The starting design is an 85-residue minibinder directed against bacterial thioredoxin.

Starting design: MFERLAREVERLLRALEDPDLLRTFQRLAARAREAKRAVAAAGNPPPLAVFNVQFFIAYMRAFIFLIRIKLRRRRRARRTGRPPQ

Target: MAQPFAVTTETFENEVLKSDVPVLVDFWASWCAPCRQVAPVMDEIAAEYDGAVKVAKVDVDAESALAGHFGISSIPTIALFEPGEQPKAVVGALPKEMVESAFELDRFSKK

Backbone model:
């Protein structure tokens, strides 16, 4: 069963930028209470879209330079990195339906 | 600023000698360039469209940061372990 995996500055290129499938990235920190509310949403998406969408998480404290270059000013920030498509992001703790809607994840659903 | 960053990413990716990643970036930049033109042409562009153009600019800065790290590691790996004189 797929679950969100941690990504670091050292692994971001291979795990996210070079991925053959879309990667949904959760930029979070342990001090961020709304980020903890998002975590079960990310768990559900990772399991539901197993094989079609990967879910990664980036700890902005541990990876502060990477987060800084991405201009992450508010967390949680959820970004979709889709092969061949411009990356997109939304800010805030959103329910599962709103994350799926914002990124049109049903394009990737298993039928 | 967009074009300056895009040229720098391409220059660095050529130095990295990763043609698959260069092609991937070129496709992304072409799509982002279309989005940027659409935002500029709109009298009242959707706020999310504006945000996502800005997010791609940030993406290019992050990409430059990551490529520079990889290039520095390659320069260090190429150096022989010569003792100091």
């Amino acid at each position: 069963m797929a679950q969100p995996f941690a990504v670091t500055t050292e692994t971001f290129e291979n795990e996210v930028l070079k991925s053959d499938v879309p990667v949904l990235v959760d930029f979070w920190a342990s001090w961020c209470a709304p980020c903890r509310q998002v975590a079960p949403v990310m768990d559900e998406i990772a399991a539901e879209y197993d094989g079609a969408v990967k879910v990664a998480k980036v700890d902005v404290d541990a990876e502060s330079a990477l987060a800084g270059h991405f201009g992450i000013s508010s967390i949680p920030t959820i970004a979709l990195f889709e092969p061949g498509e411009q990356p997109k992001a939304v800010v805030g703790a959103l329910p599962k339906e709103m994350v799926e809607s914002a990124f049109e994840l049903d394009r990737f659903s298993k039928k | 600023m967009f074009e300056r960053l895009a040229r720098e990413v391409e220059r660095l990716l050529r130095a990295l000698e990763d043609p698959d990643l260069l092609r991937t970036f070129q496709r992304l930049a072409a799509r982002a360039r279309e989005a940027k033109r659409a935002v500029a042409a709109a009298g009242n562009p959707p706020p999310l469209a504006v945000f996502n153009v800005q997010f791609f600019i940030a993406y290019m800065r992050a990409f430059i940061f990551l490529i520079r790290i990889k290039l520095r590691r390659r320069r260090r790996a190429r150096r022989t372990g010569r003792p100091p004189q």

The binder lays its third helix across a largely hydrophobic face of the target. Binder Phe55 and Tyr59 meet target Phe70, Phe81 and Pro87, while binder Phe65 and Leu66 rest on the neighbouring target helices. The second helix borders the target loop from Gly84 to Gln86, and salt bridges reach target Glu13 and Lys18. All structures and binding effects described here come from computation rather than experiment. Each step edits the best design so far, called the reference, and is compared with it.

## Step 1: F55V and F56Y

Binder Phe55 contacts target Phe70, Ala79, Phe81 and Pro87 through Ala89, and binder Phe56 lies against target Gln86 and Pro87. Together, F55V and F56Y are predicted to be damaging and are dropped. No reliable pose emerges. Valine is probably too short to replace the ring, although the two edits are not separated here.

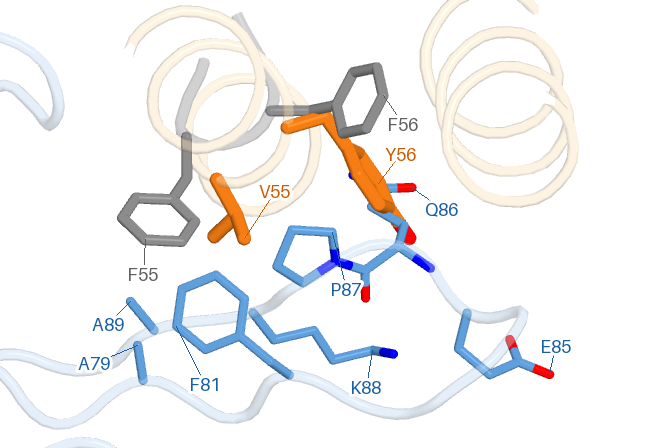
F55V and F56Y overlaid on the reference pose near target Phe81 and Pro87, with old side chains gray, new ones orange and target residues blue. Each close-up shows one of several predicted models, with close polar atoms joined by dashes; the text counts only contacts that most of the models share.

## Step 2: A58N

A58N replaces an alanine that touches target Phe70. Predicted binding is greatly improved, and the variant becomes the reference. Asn58 keeps the contact and adds a hydrogen bond to the Phe70 backbone. That target residue ends a helix, where backbone groups are often free to pair with an amide, which may explain the gain.

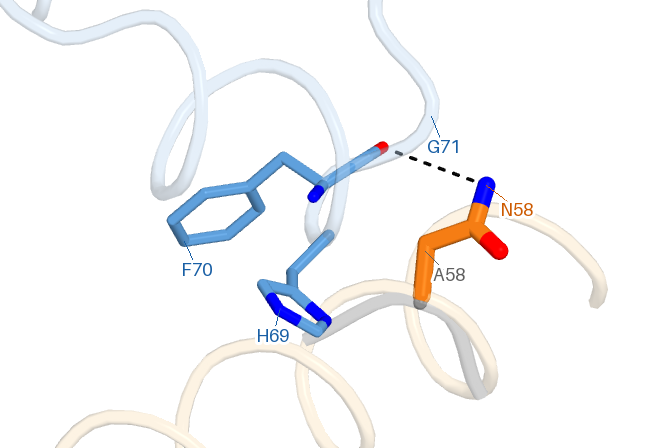
A58N beside target His69, Phe70 and Gly71.

## Step 3: F55V and N58I

F55V replaces the ring that spans target Phe70, Phe81 and Pro87, and N58I replaces the amide bonded to the Phe70 backbone. The pair is expected to reduce affinity sharply and is not kept. The binder cannot be placed with confidence. Isoleucine cannot form the side-chain hydrogen bond and valine offers less packing surface, so either may contribute.

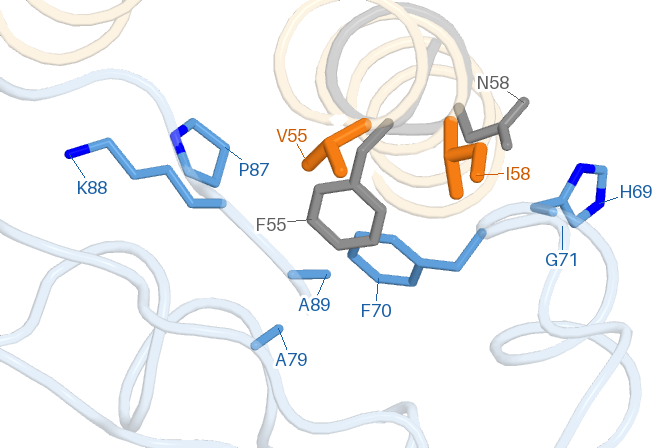
F55V and N58I overlaid on the reference pose near target Phe70 and Pro87.

## Step 4: F65D

F65D puts aspartate in place of a ring that covers target Thr9, Ala65, Leu66 and His69. It is predicted to be severely damaging, and the reference stands. The modelled pose is too uncertain to assign contacts. A short carboxylate would plausibly lose the packing and pay a penalty for shedding water.

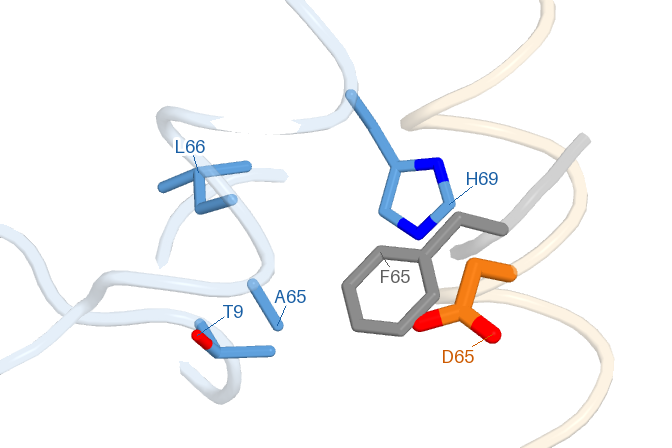
F65D with target Thr9, Ala65, Leu66 and His69.

## Step 5: L66Y

Binder Leu66 sits against target Thr9, Phe12 and Leu66. L66Y is predicted to diminish binding greatly and is discarded. No dependable arrangement of the complex results. The long, rigid phenol may not fit the space that leucine occupies between the target helices.

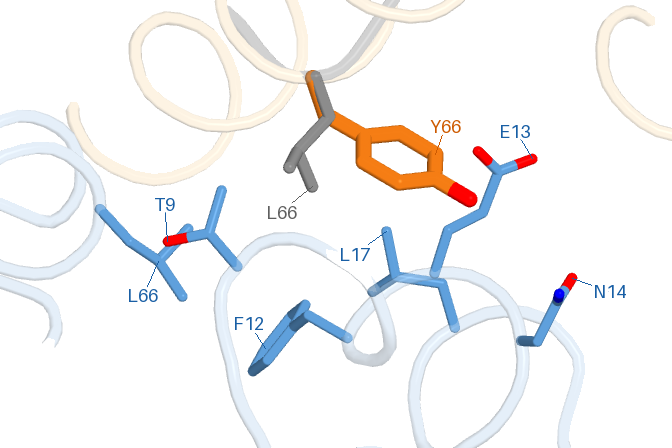
L66Y overlaid on the reference pose near target Thr9, Phe12 and Leu66.

## Step 6: A62T

A62T enlarges an alanine that faces target His69 and Phe70. Predicted binding is much reduced, so alanine stays. The variant has no well-defined pose. The helix probably approaches too closely here for a branched, polar side chain, and threonine also favors helices less than alanine does.

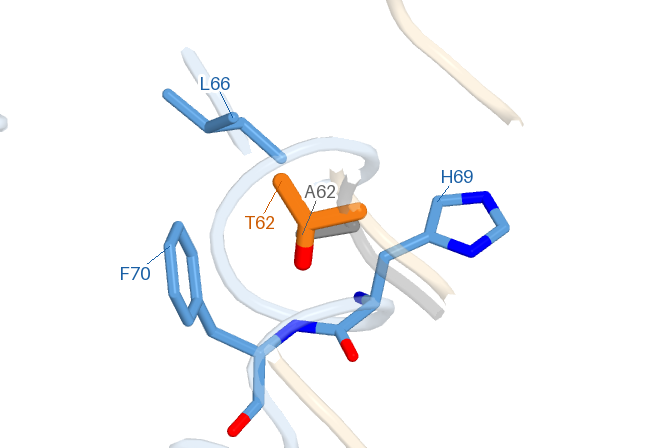
A62T facing target Leu66, His69 and Phe70.

## Step 7: L48Q and F63V

L48Q changes a leucine that grazes target Ala89 and Val90, and F63V changes a ring resting on target Leu17. The combination is expected to enhance affinity substantially, and both edits enter the reference. Gln48 hydrogen-bonds to the target Ala89 backbone, while Val63 only brushes Leu17. Pairing an amide with the target strand is a plausible source of the gain, but neither edit is tested alone.

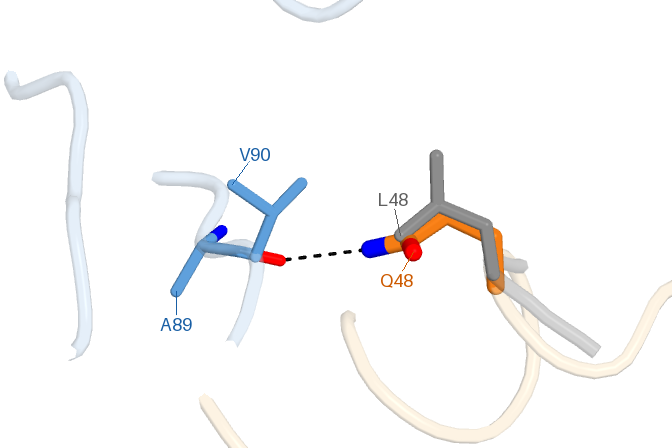
L48Q alongside target Ala89 and Val90.

## Step 8: L16R

L16R introduces a charge in the first helix, where leucine makes marginal contact with target Glu13. The edit is predicted to be highly damaging and is rejected. Arg16 forms a salt bridge with Glu13 but lies near the positive target Lys18. Binder Leu21 loses its contact with Lys18, and binder Asn52 loses those with target Lys88 and Ala89. Repulsion and disturbed packing appear to outweigh the new bridge.

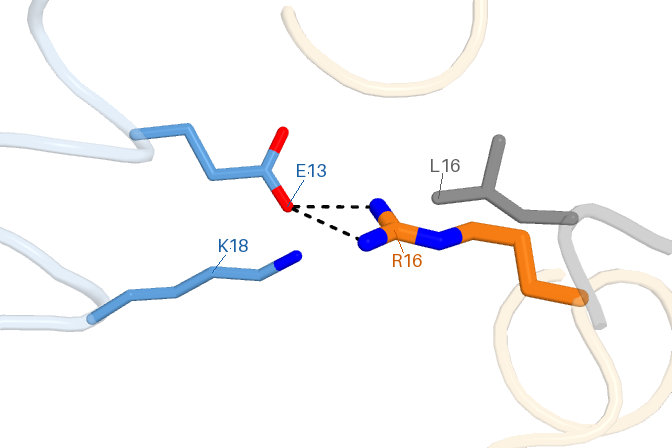
L16R near target Glu13 and Lys18.

## Step 9: I67L

I67L moves the branch point of a side chain that scarcely reaches target Glu13. Predicted binding is essentially unchanged, and the reference keeps isoleucine. Leucine makes the same faint contact, and binder Val63 settles against target Leu17. Position 67 seems too peripheral for this difference in shape to matter.

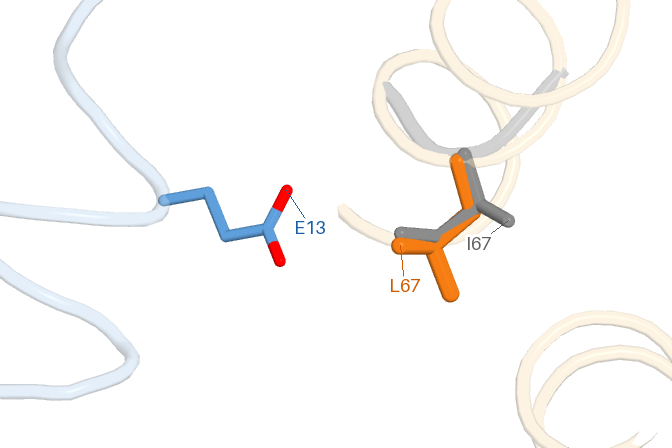
I67L near target Glu13.

## Step 10: L28S

L28S shortens a second-helix leucine that leans on target Gly84 and Glu85. It is predicted to be advantageous and is carried forward. Ser28 makes a backbone-to-backbone hydrogen bond with Gly84 and also bonds to the Glu85 backbone. Binder Leu21, Thr24 and Arg27 gain contacts with target Leu17, Pro83 and Gly84, respectively. A smaller residue probably lets the helix draw closer to the loop.

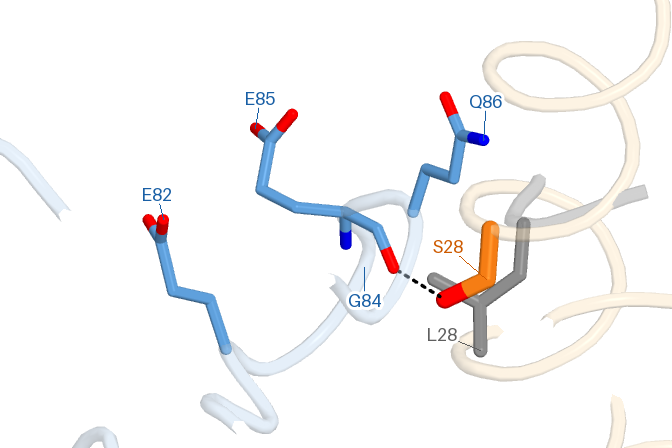
L28S beside target Gly84, Glu85 and Gln86.

## Step 11: D18Q

D18Q neutralizes a loop aspartate that forms a salt bridge with target Lys18 but also sits near the negative target Glu13. The edit is predicted to be tolerated, with no clear gain, and is not adopted. Binder Gln18 hydrogen-bonds to target Lys18. Losing the attraction and relieving the repulsion may roughly cancel.

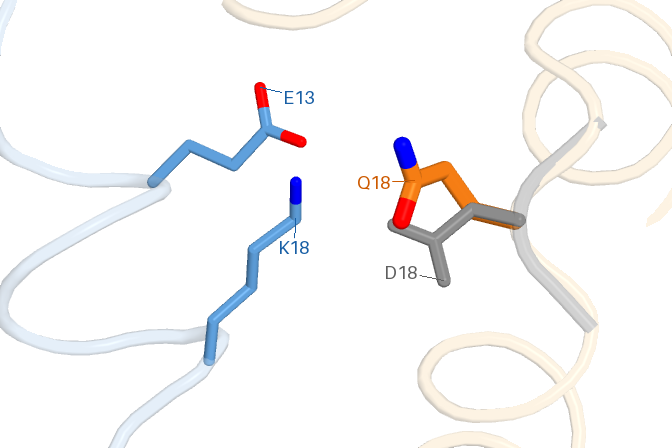
D18Q with target Glu13 and Lys18.

## Step 12: F65T

F65T places a small, neutral residue where the ring contacts target Thr9, Ala65, Leu66 and His69. It is expected to reduce affinity, so phenylalanine remains. Of these contacts, threonine keeps only His69. Binder Ala62 also parts from His69, and binder Arg73 loses a salt bridge to target Glu10. As with aspartate, the side chain is probably too small and polar to cover this patch.

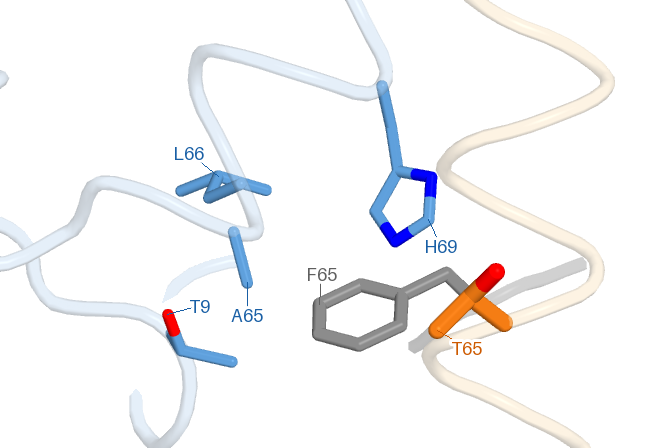
F65T with target Thr9, Ala65, Leu66 and His69.

## Step 13: F56Y

F56Y, now made alone, adds a hydroxyl to a ring lying on target Pro87. Predicted binding is about the same, and the reference is retained. Tyr56 still meets Pro87. Binder Ser28 trades its bond to target Glu85 for packing against the loop, and binder Phe55 loses target Lys88. The hydroxyl appears to be accommodated, which points to F55V as the likelier liability in step 1, although the reference has since changed.

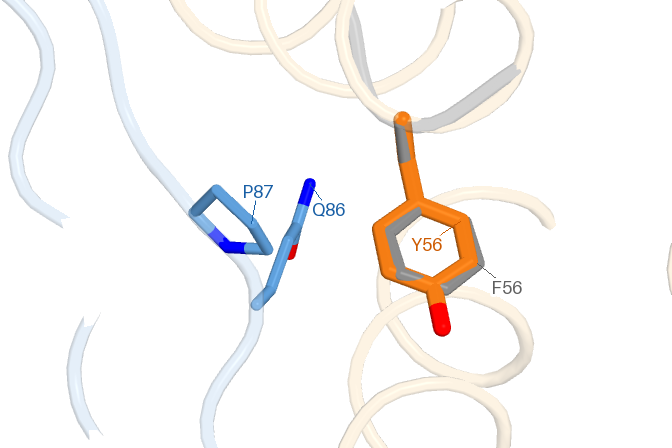
F56Y beside target Gln86 and Pro87.

## Step 14: S28A

S28A removes the hydroxyl from the serine bonded to the backbones of target Gly84 and Glu85. It is predicted to be tolerated without benefit, and serine stays. Ala28 loses the Glu85 bond, keeps the backbone bond to Gly84 and nestles against both residues. This suggests that small size, more than the hydroxyl, underlies the advantage over leucine.

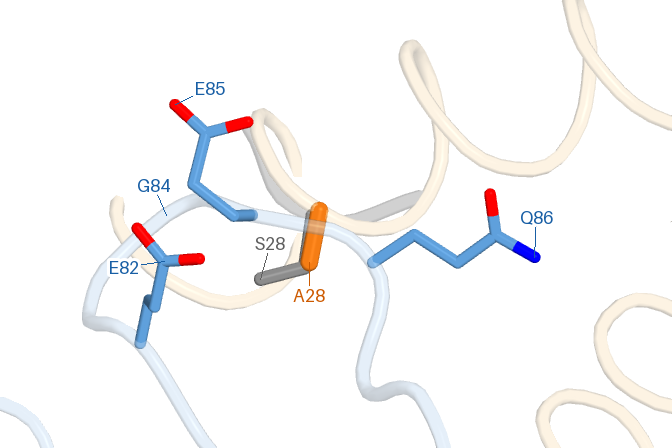
S28A beside target Gly84 and Glu85.

## Step 15: R27L

R27L exchanges an arginine touching target Gly84 for leucine. Expected affinity hardly changes, and the edit is left out. Leu27 makes the same contact, so the position probably supplies modest packing that does not depend on charge.

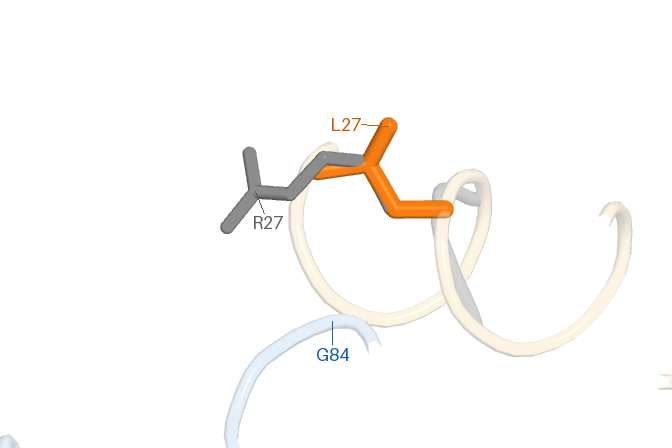
R27L next to target Gly84.

## Step 16: F55Y and R73H

F55Y adds a hydroxyl to the ring set among target Phe70, Ala79, Phe81 and Pro87 through Ala89, while R73H replaces the arginine paired with target Glu10. The edits are predicted to diminish binding, and neither is kept. Tyr55 retains the ring's contacts, but His73 has no stable partner and binder Phe51 loses contact with target Val91. The cost may come from a hydroxyl in nonpolar surroundings, the missing salt bridge, or both.

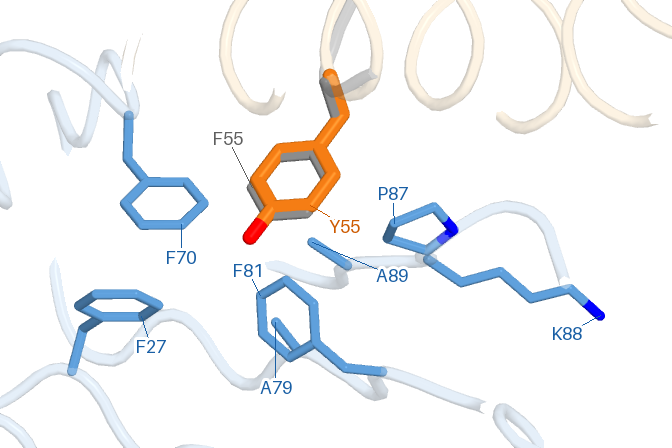
F55Y among target Phe27, Phe70, Ala79, Phe81 and Pro87.

## Step 17: L66F

L66F puts a nonpolar ring where binder Leu66 meets target Thr9, Phe12 and Leu66. Predicted binding is sharply reduced, and the reference holds. The ring reaches the same residues, but binder Ala62 loses target His69, and binder Phe65 loses target Thr9 and Leu66. Together with the tyrosine result, this suggests that aromatic bulk pushes the helix away.

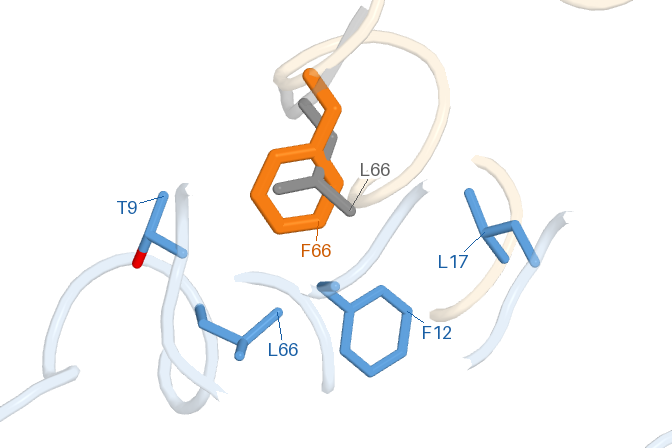
L66F with target Thr9, Phe12, Leu17 and Leu66.

## Step 18: N52Y and L66I

N52Y replaces an asparagine that touches target Lys88, bonds to the Ala89 backbone and uses its own backbone to bond to Gln86. L66I reshapes the leucine facing target Thr9, Phe12 and Leu66. The pair is predicted to be tolerated but no better, and is not adopted. Tyr52 keeps Gln86 and Lys88 but loses the Ala89 bond, Ile66 loses Thr9, and binder Phe51 loses target Val91. The contacts do not explain why these losses cost so little.

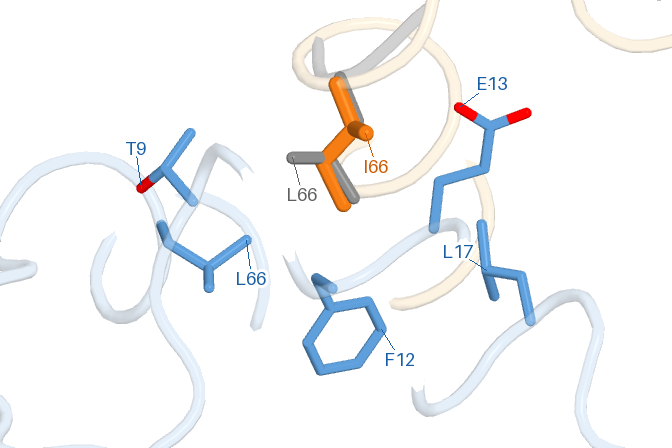
L66I with target Thr9, Phe12 and Leu66.

## The final design

The best design is the reference from step 10, which carries L28S, L48Q, A58N and F63V. Its predicted binding is greatly improved over the start, and its interface is modelled with confidence.

Final design: MFERLAREVERLLRALEDPDLLRTFQRSAARAREAKRAVAAAGNPPPQAVFNVQFFINYMRAVIFLIRIKLRRRRRARRTGRPPQ

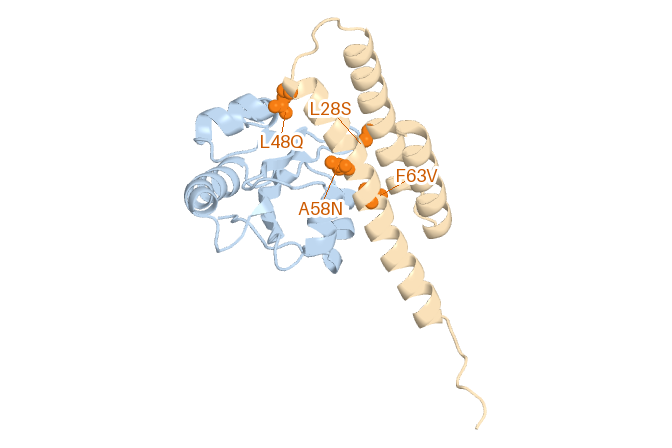
The final complex, with the target pale blue, the binder pale orange and side chains that differ from the start as orange spheres.

The predictions favor a third helix whose hydrophobic face is closely matched in size to the target. Binder Phe55 and the unvaried Tyr59 cover the patch around target Phe70, Phe81 and Pro87. Further along, the binder does best with a small alanine at 62, a large nonpolar ring at 65 and an aliphatic residue such as leucine at 66.

Around this core, the predictions favor hydrogen bonds to the target backbone: binder Asn58 to target Phe70 and, less certainly because it arrives with Val63, binder Gln48 to target Ala89. Serine or alanine at binder position 28 suits the loop at target Gly84. Binder positions 18, 27, 56 and 67 accept the single edits tried.

The binder edits predicted to be damaging are aromatics at 66, small polar or charged residues at 65, threonine at 62 and arginine at 16, near target Lys18. Replacing binder Phe55 also appears best avoided, although that evidence comes only from paired edits.